A lysine near the end of a helix stands out at this site on the HTH LysR-type domain-containing protein of Pararhodobacter oceanensis, with a loop and short strands close by. The binder is a nanobody, numbered sequentially along its chain. All structures and binding effects here are computed, not measured, and may be mistaken.

Target: MNDAQRDYDIARLRTFVAIVKTGDLQAAAEQLKTSHAQVSVRLRSLEDHWGVELFKRTPSGMILTAAGAALLPKARAILAESNPNPIRKRHDPGG

Starting nanobody: QVQLQESGGGLVQAGGSLRLSCAASGNIVSTYRMGWYRQAPGKEREFVAAIGYNGSTDYADSVKGRFTISRDNAKNTVYLQMNSLKPEDTAVYYCASGAGAYWGQGTQVTVSS

Predicted structure:
Amino acid sequence: MNDAQRDYDIARLRTFVAIVKTGDLQAAAEQLKTSHAQVSVRLRSLEDHWGVELFKRTPSGMILTAAGAALLPKARAILAESNPNPIRKRHDPGG
Amino acid sequence: QVQLQESGGGLVQAGGSLRLSCAASGNIVSTYRMGWYRQAPGKEREFVAAIGYNGSTDYADSVKGRFTISRDNAKNTVYLQMNSLKPEDTAVYYCASGAGAYWGQGTQVTVSS
């Protein structure tokens, strides 16, 4: 997997998590400091990739589907492993 | 892992008031949209009110002007002040975070005529 593909995958997952936190595409765009259009494109790309809807759109905002709820812990795990700020070290082999 | 705990439900006469609280075990109230939903017996769960991380608020039409959502970031708690209660407000009230990532167990509100 090359760096460009990894960066794109991470951006989509960050966008998914931002929508989960904010419940709204515009608020997610504000949190990510990007456009509503970019958030919408990333979400659609992720849904097309998996062949499922991750959110239901309701008058009161976005609500996770069962598929979205299943993705959320996986997305958070991937993003935690990719976080550049925390120093990650392998577990020491001896024991 | 975040847990949400509602409190403040009970029995109240029509025209009365109640204040619901939702305490979060994680420090998420300042960073998540927080919301209240309710479900009456035999009905689908419906949106009541939400407050965004930036402080913006949203209300269902049926509760506008009667209910007020607020938060206390220091206590990691969200509130729903319910005034001018009507029998049709009778339901189990649930706190939720974000797009429904975390849900509380609910607190019963019963409004008698």

That lysine is Lys21, and the binder's CDR1 lies against it. In CDR3, the binder's Ala99 forms backbone hydrogen bonds with the target's Val20 and Leu64. Each round mutates the working design, the best so far, and is compared with it.

## Round 1: Y32D

Y32D, in CDR1, is expected to enhance affinity and is carried forward. The tyrosine packs on the target's Lys21 and hydrogen-bonds to Arg76. Aspartate gives up that bond but keeps the packing and adds a salt bridge with Lys21, apparently a profitable exchange.

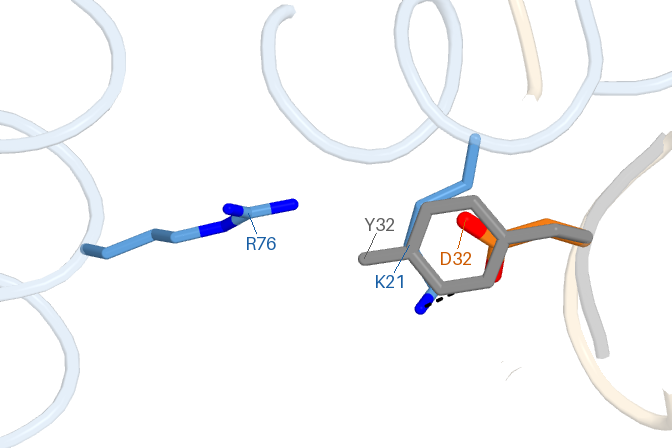
Y32D beside Lys21 and Arg76, with the old side chain gray, the new one orange and target residues blue. The close-ups each come from a single predicted structure, whose polar contacts are dashed; the text follows the consensus of the predictions, so the two can differ.

## Round 2: R33T + G98P

R33T + G98P scores far below the working design. The binder's Arg33, in CDR1, hydrogen-bonds to the backbone of the target's Lys21 and Ser60, while Gly98 in CDR3 only grazes Val20, Lys21 and Gly23. The variant has no reliable pose, and either mutation could be responsible.

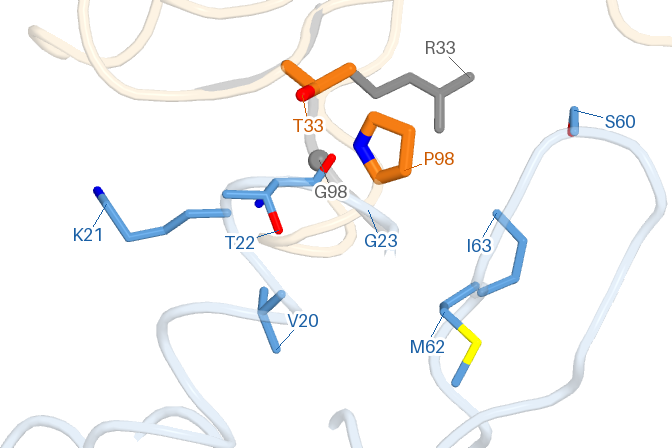
R33T + G98P laid onto the earlier pose, near Lys21, Thr22 and Ser60.

## Round 3: A101V

A101V, in CDR3, is expected to reduce affinity. Alanine only brushes the target's Val20, Leu64 and Leu72, whereas valine packs against Val20 and Leu72. The added hydrophobic contact does not explain the decline.

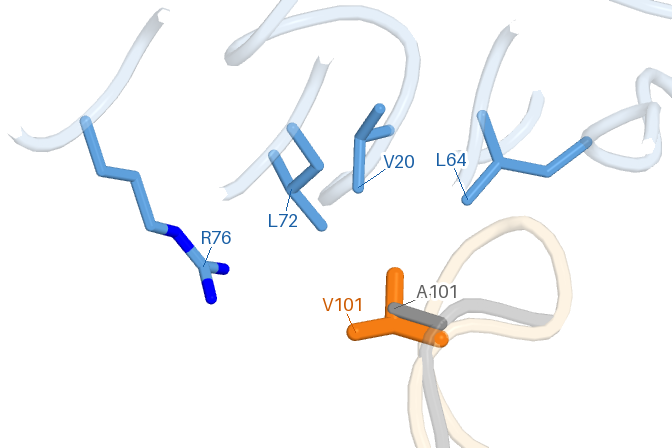
A101V with Val20, Leu64, Leu72 and Arg76.

## Round 4: A99F

With A99F, predicted affinity falls sharply. The binder's Ala99 nestles against the target's Val20, Phe55, Met62 and Ile63, held by its backbone hydrogen bonds. With phenylalanine no dependable pose emerges, probably because the ring cannot fit where a methyl group does.

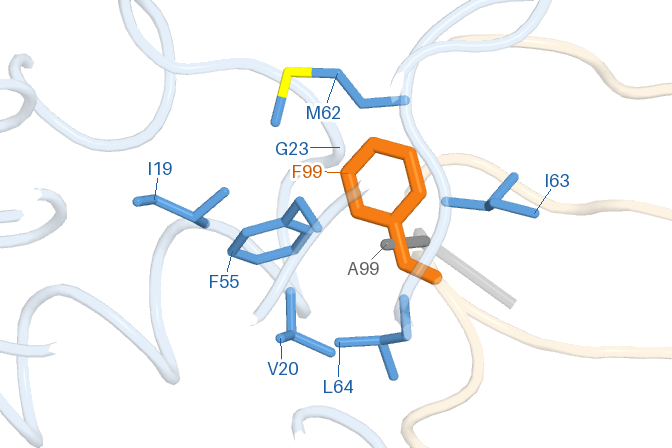
A99F among Val20, Phe55, Met62, Ile63 and Leu64.

## Round 5: G98N + A99E + Y102W

G98N + A99E + Y102W, all in CDR3, scores well below the working design, and its placement is uncertain. Glutamate brings a charge to the hydrophobic spot that suits alanine, a plausible cause. However, the binder also loses a flexible glycine and Tyr102, which hydrogen-bonds to the target's Arg76, so blame cannot be assigned.

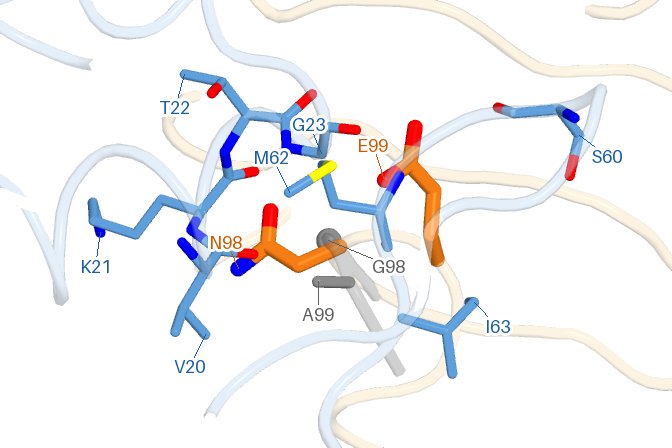
G98N + A99E laid onto the earlier pose, near Val20, Met62 and Ile63.

## Round 6: D58A + A101E

D58A + A101E scores above the working design and replaces it. Position 58, in CDR2, has no steady target contact before or after. Glu101 packs on the target's Val20 and Leu72 and forms a salt bridge with Arg76, which loses its bond to the binder's Tyr102. The bridge is the likelier source of the gain, though neither mutation is tested alone.

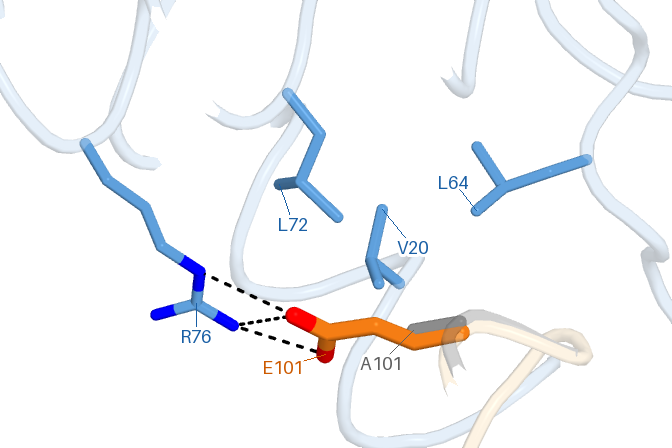
A101E with Val20, Leu72 and Arg76.

## Round 7: G52R

G52R, in CDR2, is expected to enhance affinity and is kept. Glycine makes no lasting contact, but arginine reaches the target's Asp24 to form a salt bridge. The binder's neighboring Tyr53 also gains a hydrogen bond to Glu30, so CDR2 now engages both acidic residues.

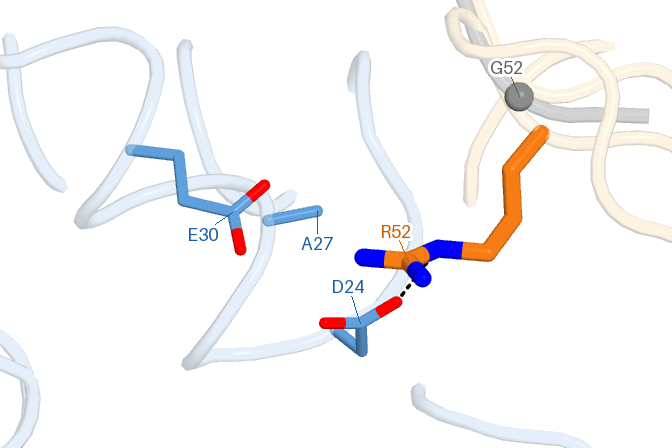
G52R with Asp24, Ala27 and Glu30.

## Round 8: E101Y

E101Y is expected to reduce affinity greatly. Tyrosine retains the packing on the target's Val20 and Leu72 but cannot form the salt bridge with Arg76. Together with the valine result, this suggests that position 101 profits from charge more than from bulk.

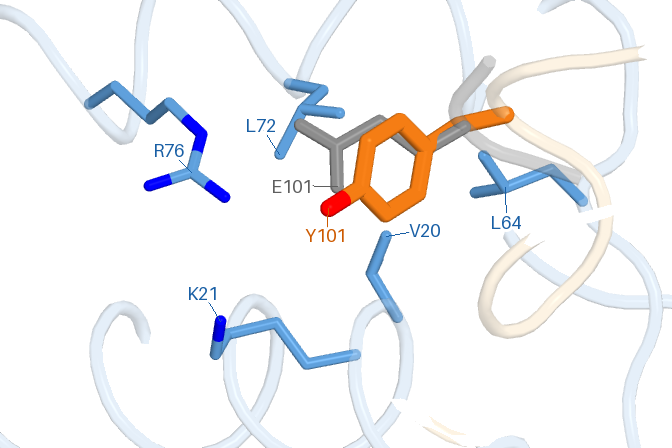
E101Y with Val20, Leu72 and Arg76.

## Round 9: D32Y

The reversion D32Y scores far below the working design. Tyrosine again trades the salt bridge with the target's Lys21 for a hydrogen bond to Arg76. The binder's Arg33 gains a bond to the Met62 backbone, but its Tyr37 and Ala99 lose packing on Ile63 and Met62 respectively, hinting that the ring unsettles the wider interface.

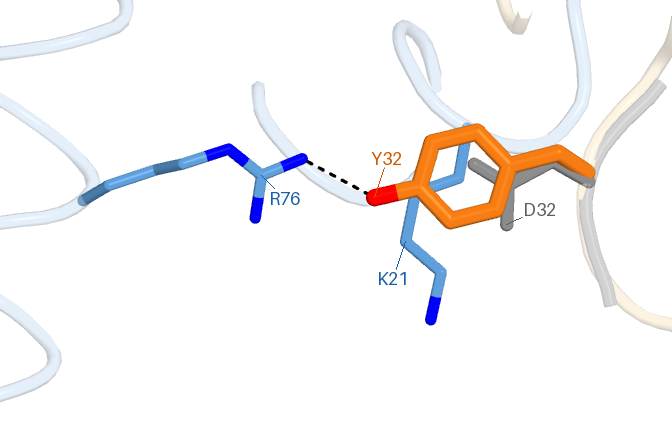
D32Y with Lys21 and Arg76.

## Round 10: R33N + A99G

For R33N + A99G, a large reduction in affinity is expected. The binder loses the arginine that packs on the target's Thr22 and Gly23, along with the methyl group at position 99. With no trustworthy pose, the two effects cannot be separated here.

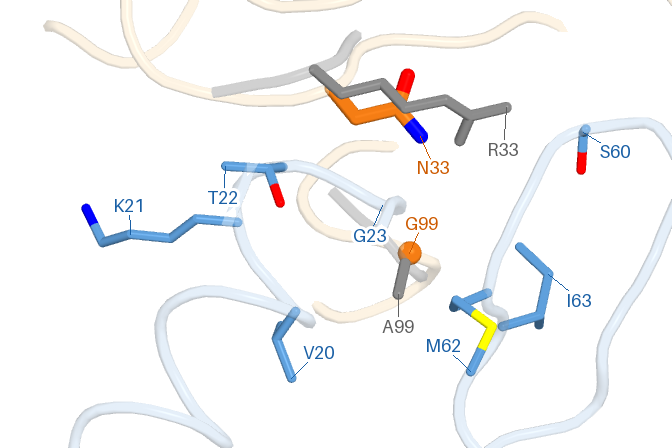
R33N + A99G near Val20, Thr22, Ser60 and Met62.

## Round 11: A99G

A99G alone also scores far below the working design. Glycine preserves the backbone hydrogen bonds with the target's Val20 and Leu64 but loses the packing on Val20, Phe55, Met62 and Ile63. The methyl group appears to fill a small hydrophobic recess, and its removal could account for the previous round too.

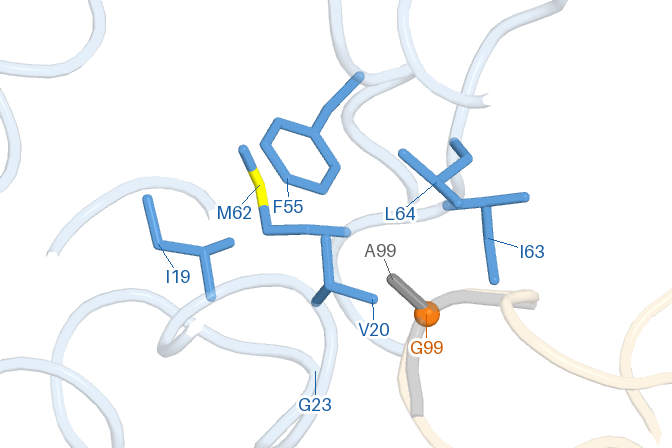
A99G among Val20, Phe55, Met62, Ile63 and Leu64.

## Round 12: Y53N

Y53N is expected to reduce affinity. Tyrosine packs on the target's Ala27 and hydrogen-bonds to Glu30, while the shorter asparagine holds no steady contact. The binder's Asp32 and Arg33 also let go of Lys21, which pairs with Glu101 instead, so the ring may help position CDR1.

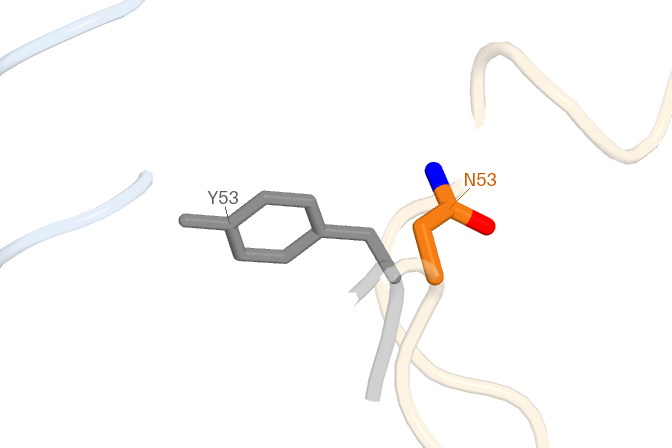
Y53N with the old binder laid onto the new pose and no target residue close enough to draw.

## Round 13: D32S

D32S scores below the working design. Serine still packs on the target's Lys21 but forms no salt bridge. The binder's Arg33 shifts from Thr22 toward Gly23, Gly61 and Met62, and its Arg52 loses the bridge to Asp24. Losing both charge pairs probably outweighs the new contacts.

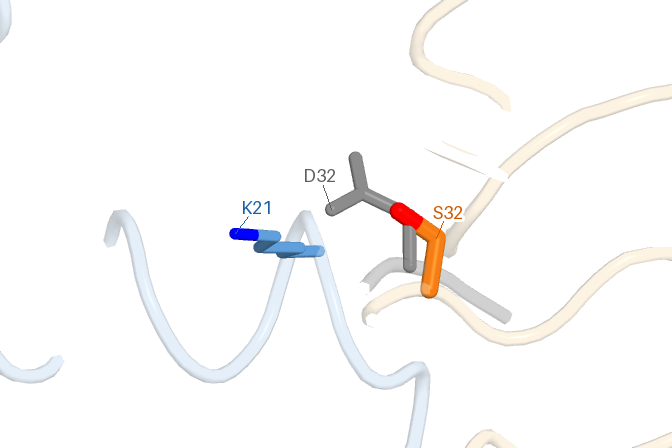
D32S beside Lys21.

## Round 14: D32N + R33N + A50G

D32N + R33N + A50G is expected to enhance affinity and becomes the working design. Asn32 gives up the salt bridge but packs on the target's Lys21 and Thr22. Asn33 moves its backbone pairing from Lys21 to Thr22, keeps the bond to the Ser60 backbone, and adds hydrogen bonds to Asp24 and the Gly23 backbone.

Gly50, in CDR2, just reaches the target's Ser60, where alanine had no steady contact. The binder's Phe47 gains packing on Thr58 and Pro59, and its Arg52 on Ser60, though Glu101 leaves Leu72. Smaller side chains may let the target's loop settle closer, but no single mutation can take the credit.

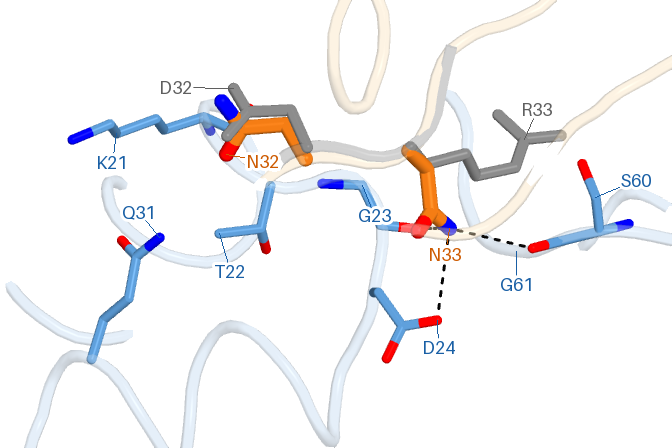
D32N + R33N with the old binder laid onto the new pose, near Lys21, Thr22, Gly23, Asp24 and Ser60.

## Round 15: N33S

N33S brings a steep drop in expected affinity. Serine bonds to the backbone of the target's Lys21 and Thr22 but loses asparagine's hydrogen bonds to Gly23, Asp24 and Ser60. The binder's Asn32, Arg52 and Tyr53 each shed packing too. Serine seems too short to bridge the target's two loops.

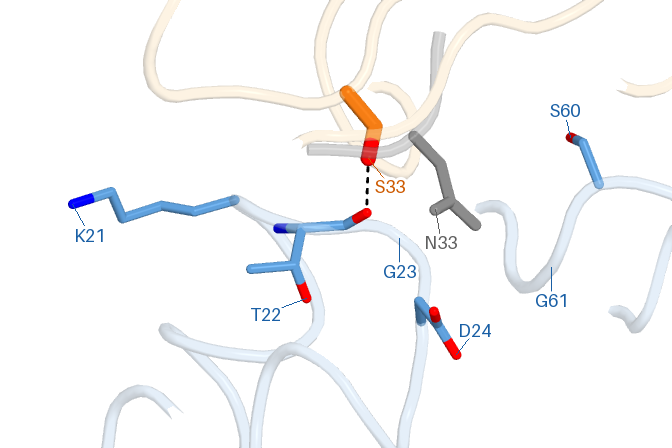
N33S with Thr22, Gly23, Asp24 and Ser60.

## Round 16: Y53Q + G98A

Y53Q + G98A scores far below the working design and yields no convincing pose. It removes the ring that packs on the target's Asp24 and Ala27 and bonds to Glu30. It also adds a methyl group where glycine skims Val20 through Gly23 and Met62. Either change could be costly.

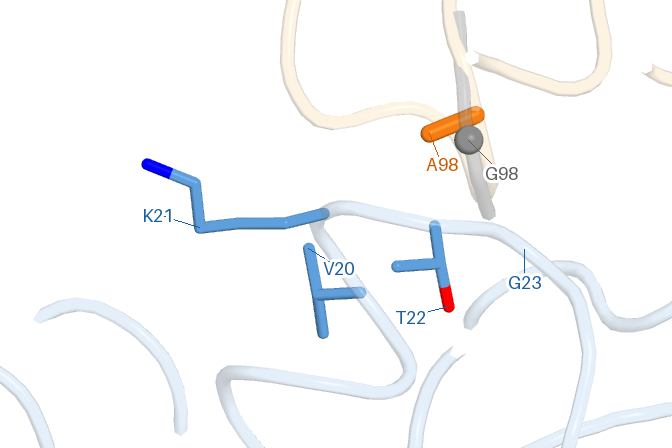
G98A beside Val20, Lys21, Thr22 and Gly23.

## What the target wants

The best design comes from round 14 and carries Y32N + R33N + A50G + G52R + D58A + A101E relative to the start. It scores far above the starting nanobody, with a confidently predicted interface.

Final nanobody: QVQLQESGGGLVQAGGSLRLSCAASGNIVSTNNMGWYRQAPGKEREFVAGIRYNGSTAYADSVKGRFTISRDNAKNTVYLQMNSLKPEDTAVYYCASGAGEYWGQGTQVTVSS

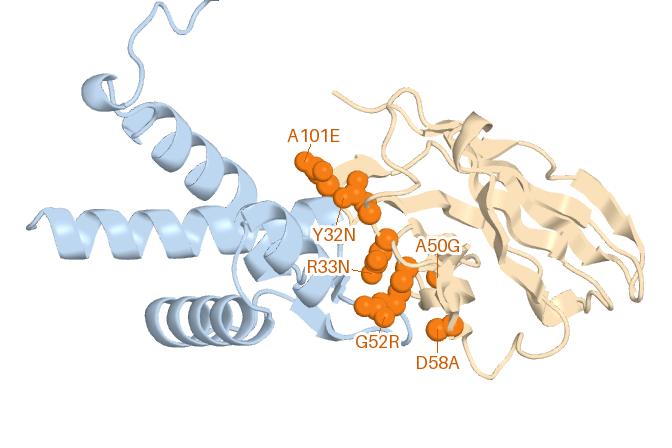
The final complex, with the target pale blue, the binder pale orange and side chains that differ from the start as orange spheres.

The predictions favor alanine at binder position 99, bonded through its backbone to the target's Val20 and Leu64 and packed near Phe55. Around it they favor complementary charges: Glu101 for the target's Arg76 and Arg52 for its Asp24. Tyr53 supplies reach to Glu30, while framework Tyr37, Phe47 and Trp103, with Ala58, cover the target's Thr58 to Ser60 and Ile63.

In CDR1, the favored pair is Asn32 and Asn33, alongside Gly50, with Asn33 linking the target's Gly23, Asp24 and Ser60. When the binder has Arg33, aspartate is preferred at 32, facing the target's Lys21.

The predictions argue against glycine or a large side chain at 99, valine or tyrosine at 101, tyrosine or serine at 32, serine at 33 and asparagine at 53. Gly98 is safest left alone: every variant changing it fares much worse, although each also carries other mutations.